# Nanobody designs against a bacterial AMP-activated protein kinase glycogen-binding domain-containing protein

Target sequence (possibly a single domain of the protein): MVKSCFKFLTVILLFSSCAWRWVKERIPPPSQRPDGKVLFLLDAPSAKSVFAAGEFNGWEYQTSGHRSIELKKNKNDVWEAAAVIPSGRYTYKYVLDSYTWILDPHNPLTVDDGTGNINSLLIVK

Starting nanobody, numbered sequentially along the chain: QVQLVESGGGLVQPGGSLRLSCAASGIIFSNNIMGWYRQAPGKQRELVARSTSGGITVYADSVKGRFTISRDNDKSTVYLQMNSLKPEDTAVYYCNIIINHRSSYRSTRSWGQGTQVTVSS

A model of the two together, with the target as the first chain:
């Protein structure tokens, strides 16, 4: 909250803004939910589509792909997907708008693939 | 090629403050991550803080509340404000940039030469 966004008010927009910013600033790296699925969250307000692509799904990132992990915007304007991923260690990236590859900006863990290319690192227990 | 130049290191007493700066030059795509790592003698290099060009930040737990990362995208420069410094913060601090390339899946990393920070009475 604005923390501190006082609650008024016109300021309903301000309050929403503060909540929205606060949620985005606290976006965690991918984590396992109690149901066992891995939750992917991404702050990418300008993107029109987002896929999680990595070793866990053969790097698939297209809607027609059976293994594609497509993220959808949730009520807080954050891209979200939950997927079953077996225990293991996986490299991944996000694919925005079908052509822009980015590291996960919320995940501090990275790894070089041996060629100087850096990927985000996911560990599923 | 990308070049990184750090500045702002030095000797400071416990409880003191320092502000590090790192300017990047060369071919830099707008979608990049800049940040700071540190390495103390005999230890592995560890992440301190990083920021995307869009302002998404990550901090190591050991520095949360004491250090603040910020950046000036127009100058391709990242800053680390270090407050309440402790002897445990003594290390060489390295600037880092990761560039997400637009026409490929690749992300590449470059390092600065490092700047020494020493916290000692």
């Amino acid at each position: 909250m604005v923390k501190s966004c006082f609650k008024f008010l016109t300021v309903i927009l301000l309050f929403s803004s503060c909540a929205w910013r606060w949620v985005k600033e606290r976006i965690p790296p991918p984590s396992q939910r109690p149901d066992g699925k891995v939750l992917f969250l991404l702050d990418a307000p300008s993107a029109k589509s987002v896929f999680a692509a990595g070793e866990f799904n053969g790097w698939e990132y297209q809607t027609s792909g059976h293994r594609s992990i497509e993220l959808k915007k949730n009520k807080n304007d954050v891209w979200e997907a939950a997927a079953v991923i077996p225990s293991g260690r996986y490299t991944y990236k996000y694919v925005l708008d079908s052509y822009t590859w980015i590291l996960d900006p919320h995940n501090p863990l990275t790894v070089d693939d041996g060629t100087g290319n850096i990927n985000s690192l996911l560990i599923v227990k | 090629q990308v070049q990184l130049v750090e500045s702002g290191g030095g000797l400071v007493q416990p409880g003191g403050s320092l502000r590090l700066s790192c300017a990047a030059s060369g071919i830099i795509f707008s979608n990049n991550i800049m940040g700071w790592y540190r390495q103390a003698p005999g230890k592995q290099r560890e992440l301190v803080a990083r920021s995307t060009s869009g302002g998404i930040t990550v901090y190591a737990d050991s520095v949360k509340g004491r250090f603040t990362i910020s950046r000036d995208n127009d100058k391709s420069t990242v800053y680390l404000q270090m407050n309440s410094l402790k002897p445990e913060d003594t290390a060489v601090y390295y600037c880092n940039i990761i560039i997400n390339h637009r026409s490929s899946y690749r992300s590449t990393r470059s390092w600065g030469q490092g700047t020494q920070v020493t916290v000692s009475s």

All structures were predicted, and every statement about binding was computed from them rather than measured.

Design 1. The substitutions I98W and R109Y were made together in CDR3 of the starting nanobody, the initial parent sequence. Binder I98 had rested against target L103, while binder R109 had hydrogen-bonded to target T110 and leaned on I118. The design ranked far worse and was not kept. No reliable binding mode was predicted, so there were no new contacts to inspect. Both substitutions introduced bulky aromatic rings, which may have crowded the interface, but this design alone could not separate their effects.

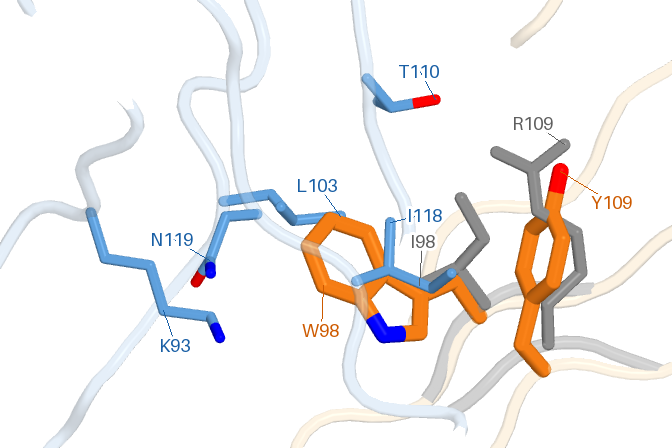
I98W and R109Y laid onto the parent's pose near target K93, L103, T110, I118 and N119, with old side chains in gray, new ones in orange and target residues in blue. These views use one predicted model apiece and draw its polar contacts as dashes; a bond that most other predictions lack is treated as absent in the text.

Design 2. S104T added a methyl group to a CDR3 serine that only grazed target W101. The modelled interface deteriorated, and the parent sequence was retained. The threonine made no consistent contact with the target, and binder S107 lost its hydrogen bond to target K93. Threonine branches close to the backbone and favors a narrower range of conformations than serine, so it may have disturbed the loop that held S107 in place.

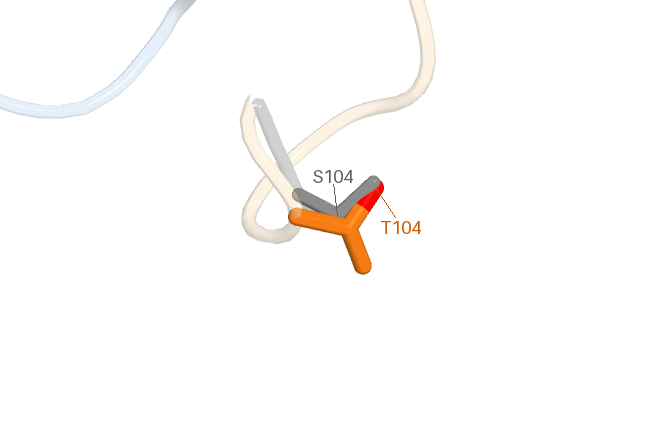
S104T, with no target residue near enough to be drawn.

Design 3. Binder H101, another CDR3 residue in only glancing contact with target W101, was replaced in H101M. The ranking was essentially unchanged, and the substitution was not carried forward. The methionine found no lasting partner on the target. In CDR2, binder R50 traded hydrogen bonds to the backbone of target D104 and P105 for bonds to T110 and the P108 backbone, and binder T52 bonded to the target P105 backbone. Binder I33 in CDR1 also left target L103. These gains and losses apparently balanced out.

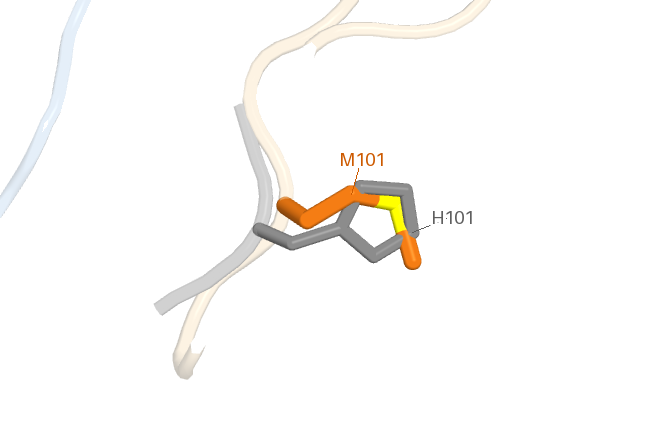
H101M, shown without target residues because none lies close by.

Design 4. S107T altered a closely engaged CDR3 residue. The serine had hydrogen-bonded to target K93 and sat against L103 and I118, while its backbone bonded to target N117 and to the backbone of I118. This design was expected to be a much weaker binder, so the serine stayed. Threonine preserved those hydrogen bonds and the L103 contact, but neither it nor binder R109 packed against target I118, and binder R50 lost its bond to the target P105 backbone. Keeping the hydroxyl was not enough, which suggested that the site had little room for even an extra methyl group.

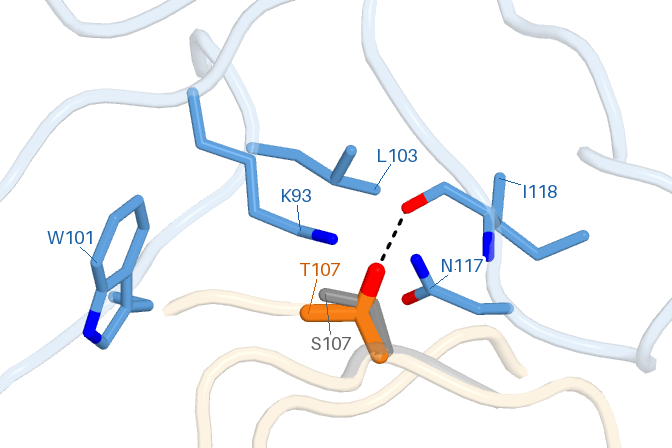
S107T among target K93, W101, L103, N117 and I118.

Design 5. R102K exchanged one positive side chain for another at a CDR3 position that just brushed target Y99. The modelled interface neither improved nor deteriorated appreciably, and the parent sequence stood. Lysine made no persistent target contact. The arginine had probably contributed too little for the exchange to matter.

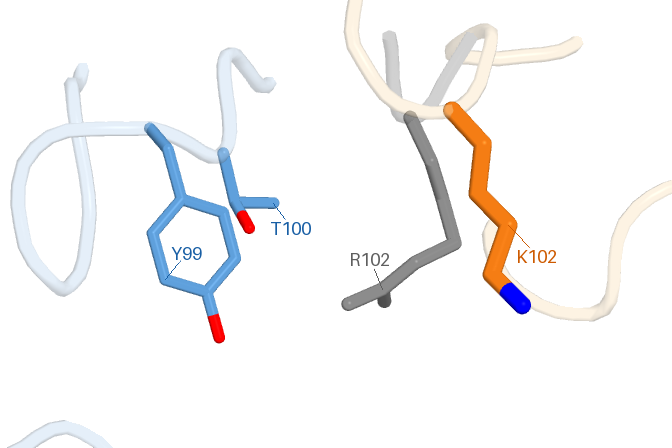
R102K beside target Y99 and T100.

Design 6. S107N put an amide in place of the binder hydroxyl that bonded to target K93, next to L103 and I118. The design ranked far below the parent sequence and was dropped. The nanobody could not be placed on the target with any confidence. Asparagine can form hydrogen bonds but is larger than serine, so a poor fit was again a plausible cause.

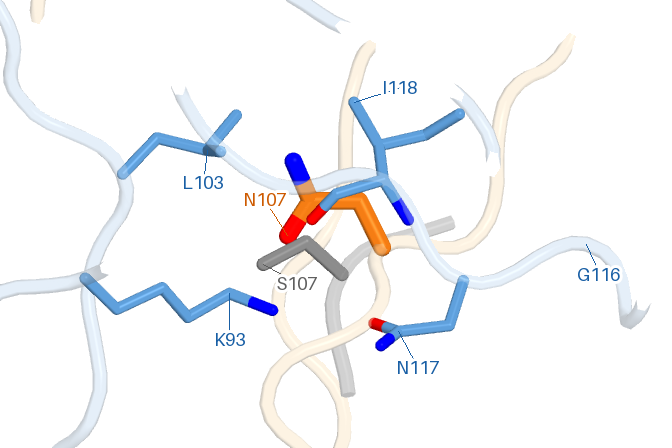
S107N laid onto the parent's pose, with target K93, L103, G116, N117 and I118.

Design 7. H101K placed a positive charge at the binder position whose histidine had skimmed target W101. The result was expected to be a weaker binder, and the histidine was kept. Like methionine in design 3, lysine had no stable contact with the target, so the contacts did not explain why the two fared differently.

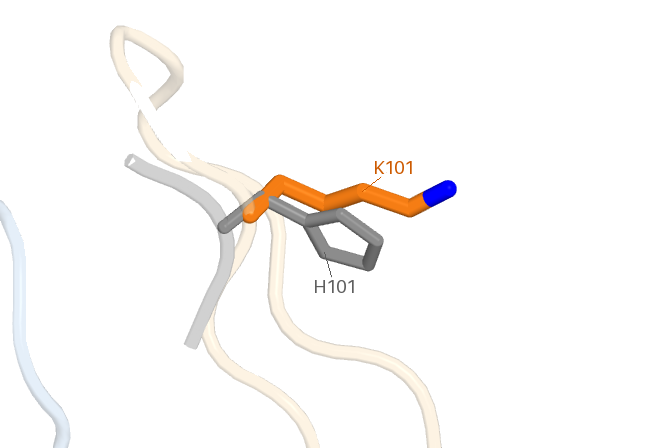
H101K, with no target residue within drawing distance.

Design 8. I98V shortened the binder side chain lying against target L103, and S104V made the serine at the edge of target W101 hydrophobic. The modelled interface deteriorated sharply, and neither substitution was kept. Binder V98 touched target L103 and I118, and V104 still only grazed W101, but the nanobody shifted on the target. Binder I33 lost target L103, and R50 exchanged the target D104 and P105 backbone for T110. Binder N31 and T52 picked up target P105 and H106, respectively. Valine branches like the threonine of design 2 and may have strained the loop similarly, although I98V could equally have been responsible.

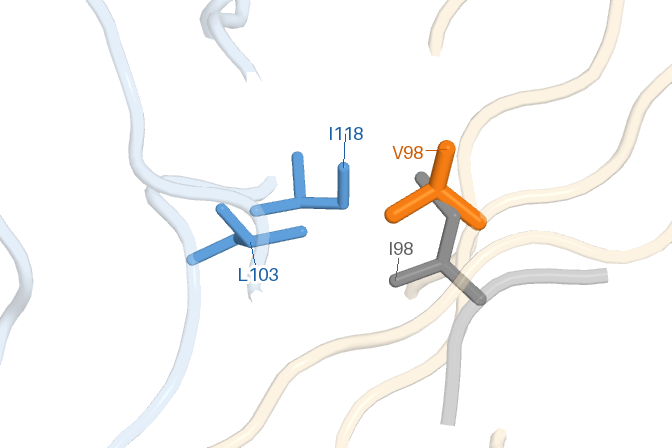
I98V next to target L103 and I118.

Design 9. I56P in CDR2 was combined with S107L in CDR3. Binder I56 had packed against target D43, P105 and H106, and S107 had joined the hydrogen bonds around target K93, N117 and I118. This pair ranked much worse, leaving the parent sequence in place. The prediction did not settle on a trustworthy complex. Leucine added bulk and removed the hydroxyl at position 107, while proline may have distorted CDR2, and either could have accounted for the result.

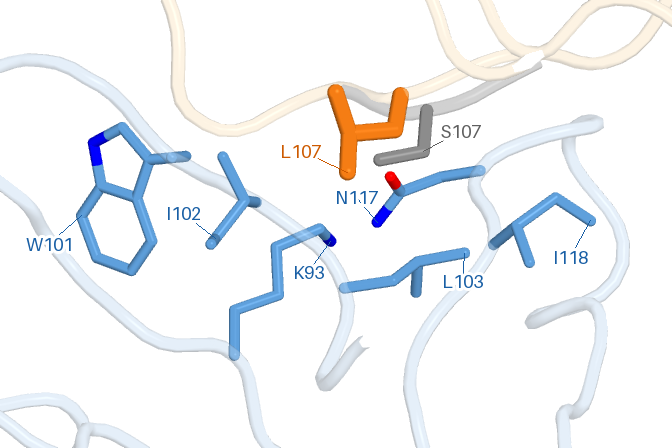
S107L with target K93, W101, I102, L103, N117 and I118.

Design 10. R106K replaced a CDR3 arginine that hydrogen-bonded to both the side chain and the backbone of target T115 and lay along N117. A much weaker binder was predicted, and the arginine was retained. Lysine still lay against target N117 but made no hydrogen bond to T115. Since the charge was the same, the position probably depended on the reach and spread of hydrogen-bond donors in arginine's guanidinium group.

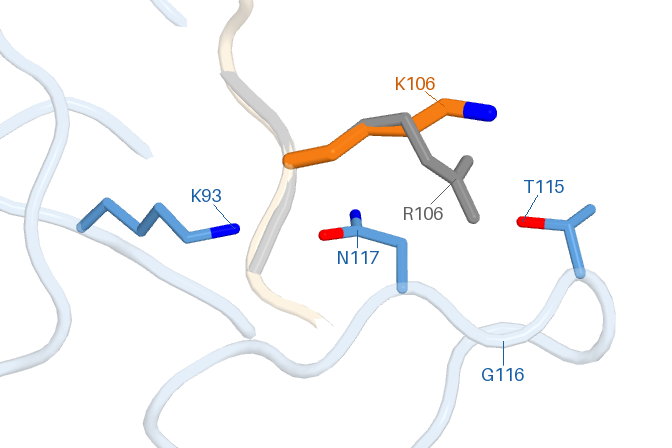
R106K near target K93, T115, G116 and N117.

Design 11. S107E introduced a negative charge where the binder serine had bonded to the positive target K93 and lain against L103 and I118. The modelled interface deteriorated greatly, and the substitution was discarded. Glutamate formed a salt bridge with K93 and still touched L103, but its backbone no longer bonded to target N117 or I118. The nanobody moved, with binder R50 turning to target P108 and T110, N31 reaching target P105, and I33 leaving target L103. The longer side chain seemed to have pushed CDR3 out of its backbone pairing, a cost that the salt bridge did not repay.

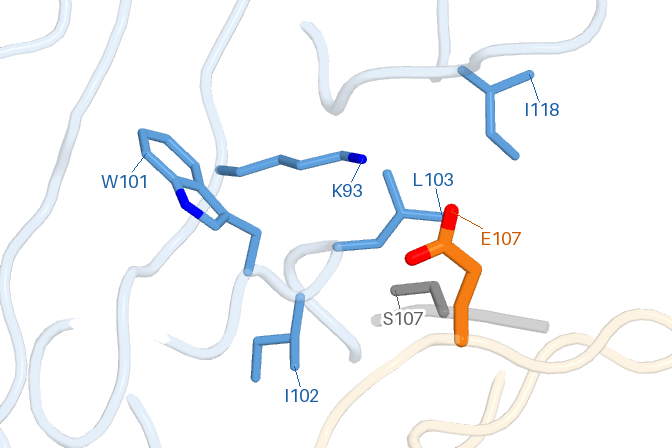
S107E with the parent laid onto the new pose, showing target K93, W101, I102, L103 and I118.

Design 12. Y105P replaced a CDR3 tyrosine that packed against target W101 and N117 and bonded to K93 through its backbone. The design ranked better and became the parent sequence. Binder P105 kept the K93 bond and the W101 contact but gave up N117. Binder R50, T52 and I33 rearranged as in design 3, where the same changes had brought no net gain. Binder S107 no longer bonded steadily to target K93, and R109 loosened its hold on T110 and I118. The contacts therefore offered little explanation, but proline restricts the backbone and may have held CDR3 in a suitable shape.

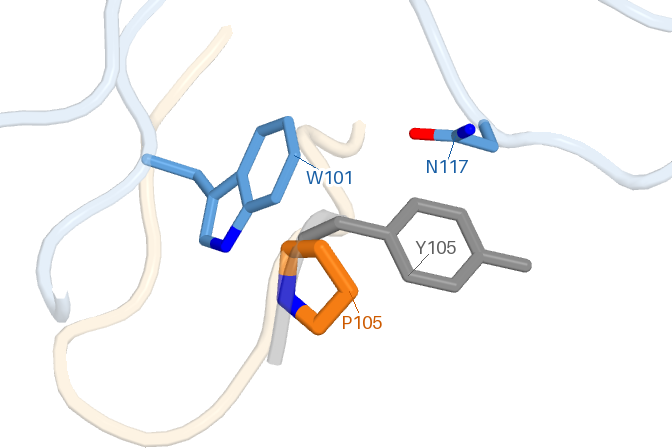
Y105P beside target W101 and N117.

Design 13. N100H was made in the new parent sequence, whose CDR3 asparagine touched target I102 and hydrogen-bonded to the L103 backbone. It ranked worse and was not adopted. Histidine packed against both target residues but lacked the hydrogen bond, and the binding orientation changed. Binder R50 returned from target P108 and T110 to the D104 backbone, and T52 lost its bond to target P105. Binder I33 regained target L103, and framework L47 met target P108. The small amide probably provided an anchor that the ring's extra packing could not replace.

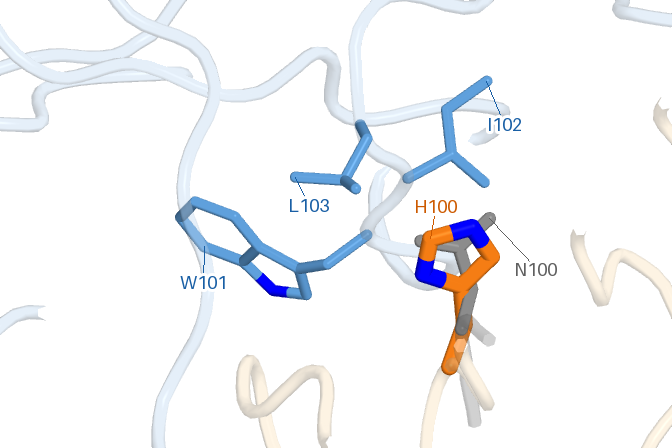
N100H with target W101, I102 and L103.

Design 14. R106N and S107D changed adjacent CDR3 residues. Binder R106 had bonded to target T115 and lain along N117, while S107 had packed against target L103 and I118 and made backbone hydrogen bonds to N117 and I118. The design was expected to be a far weaker binder, and both substitutions were rejected. No dependable complex emerged. Asparagine was probably too short to reach T115 and aspartate too large for the serine site, but their separate effects were unknown.

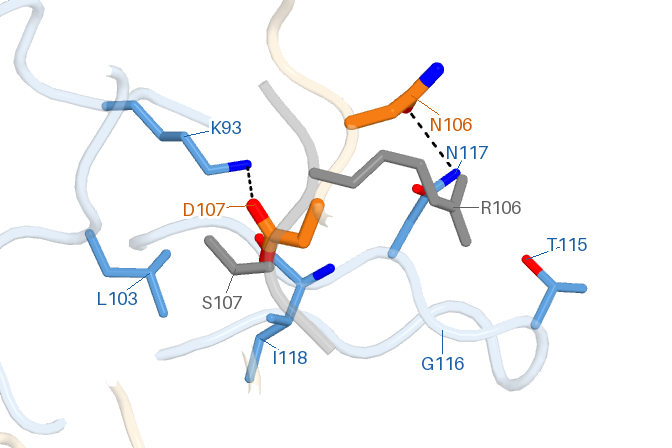
R106N and S107D among target K93, L103, T115, G116, N117 and I118.

Design 15. S103G removed the side chain of a CDR3 serine that had no regular contact with the target. The design ranked about level with the parent sequence and did not replace it. Glycine came marginally into contact with target Y99, binder N31 touched target I102, and binder S107 recovered its bond to target K93. A more flexible loop may have offset these additions, or they may simply have mattered little.

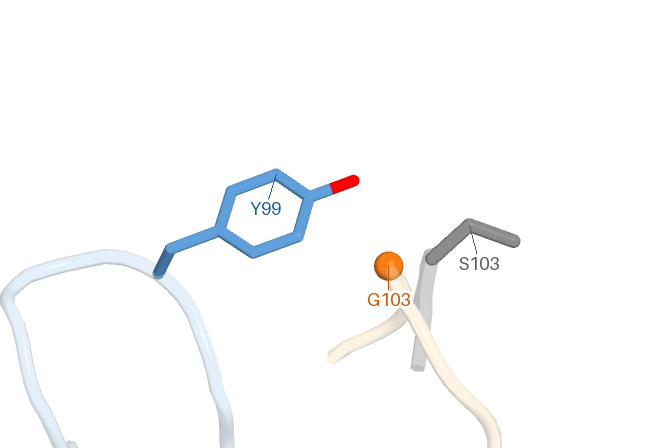
S103G near target Y99.

Design 16. R102P and R109Y were introduced together in CDR3. In the parent sequence, binder R102 made only faint contact with target Y99, as did R109 with target T110 and I118. The modelled interface improved, and both substitutions were kept. Binder Y109 hydrogen-bonded to T110 and packed against I118, while P102 stayed clear of the target. In CDR1, binder N31 gained hydrogen bonding to target D43 and contact with H106, and I33 settled against target P105. In CDR2, binder T52 and G54 lost their bonds to the target P105 backbone, and I56 left target R26. Tyrosine's hydroxyl and ring plausibly suited the mixed polar and hydrophobic patch, and proline may have stiffened the loop, but neither was tested alone. The presence of R109Y here cast suspicion on I98W in design 1, although the surrounding sequences differed.

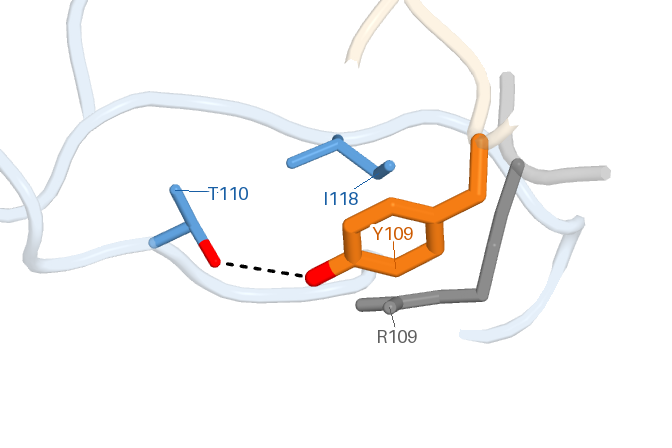
R109Y next to target T110 and I118.

Design 16 was the best overall. It carried R102P, Y105P and R109Y, had a confidently predicted interface and ranked far better than the starting nanobody.

Final sequence: QVQLVESGGGLVQPGGSLRLSCAASGIIFSNNIMGWYRQAPGKQRELVARSTSGGITVYADSVKGRFTISRDNDKSTVYLQMNSLKPEDTAVYYCNIIINHPSSPRSTYSWGQGTQVTVSS

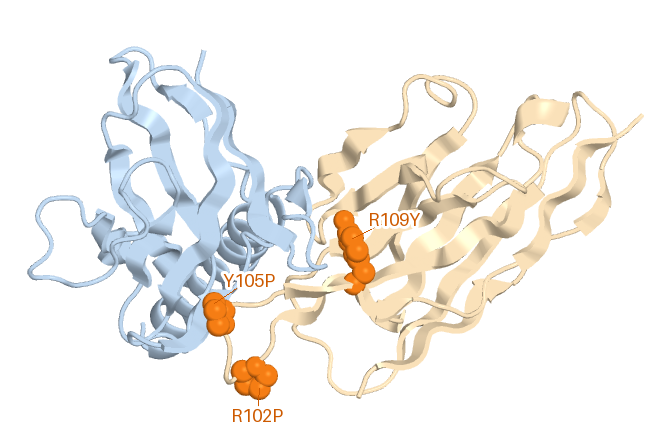
The final complex, with the target in pale blue, the nanobody in pale orange and the side chains that differ from the start as orange spheres.

The predictions favored a CDR3 fitted closely to target K93, L103 and the stretch from T115 to I118. Its key residues were serine at binder position 107, small enough to allow backbone pairing with target I118, arginine at 106 to bond to target T115, and asparagine at 100 to bond to the target L103 backbone. Isoleucine at 98 supplied hydrophobic contact with L103. Proline was favored at 105, against target W101, and proline at 102 with tyrosine at 109 was favored as a pair, the tyrosine spanning target T110 and I118.

CDR1 and CDR2 covered the target loop from P105 to T110. Binder N31 and R50 supplied hydrogen bonds to target D43 and T110, respectively, while I33, T52, I56 and V58 supplied packing, mainly around target P105 and P108. None of these was varied alone, so their requirements were less certain.

The predictions tolerated methionine at binder position 101, lysine at 102 and glycine at 103. They disfavored lysine at 101, branched side chains at 104 and histidine at 100. The clearest things to avoid were giving up the arginine at 106, even for lysine, and putting anything larger than serine at 107, even a residue that formed a salt bridge with target K93.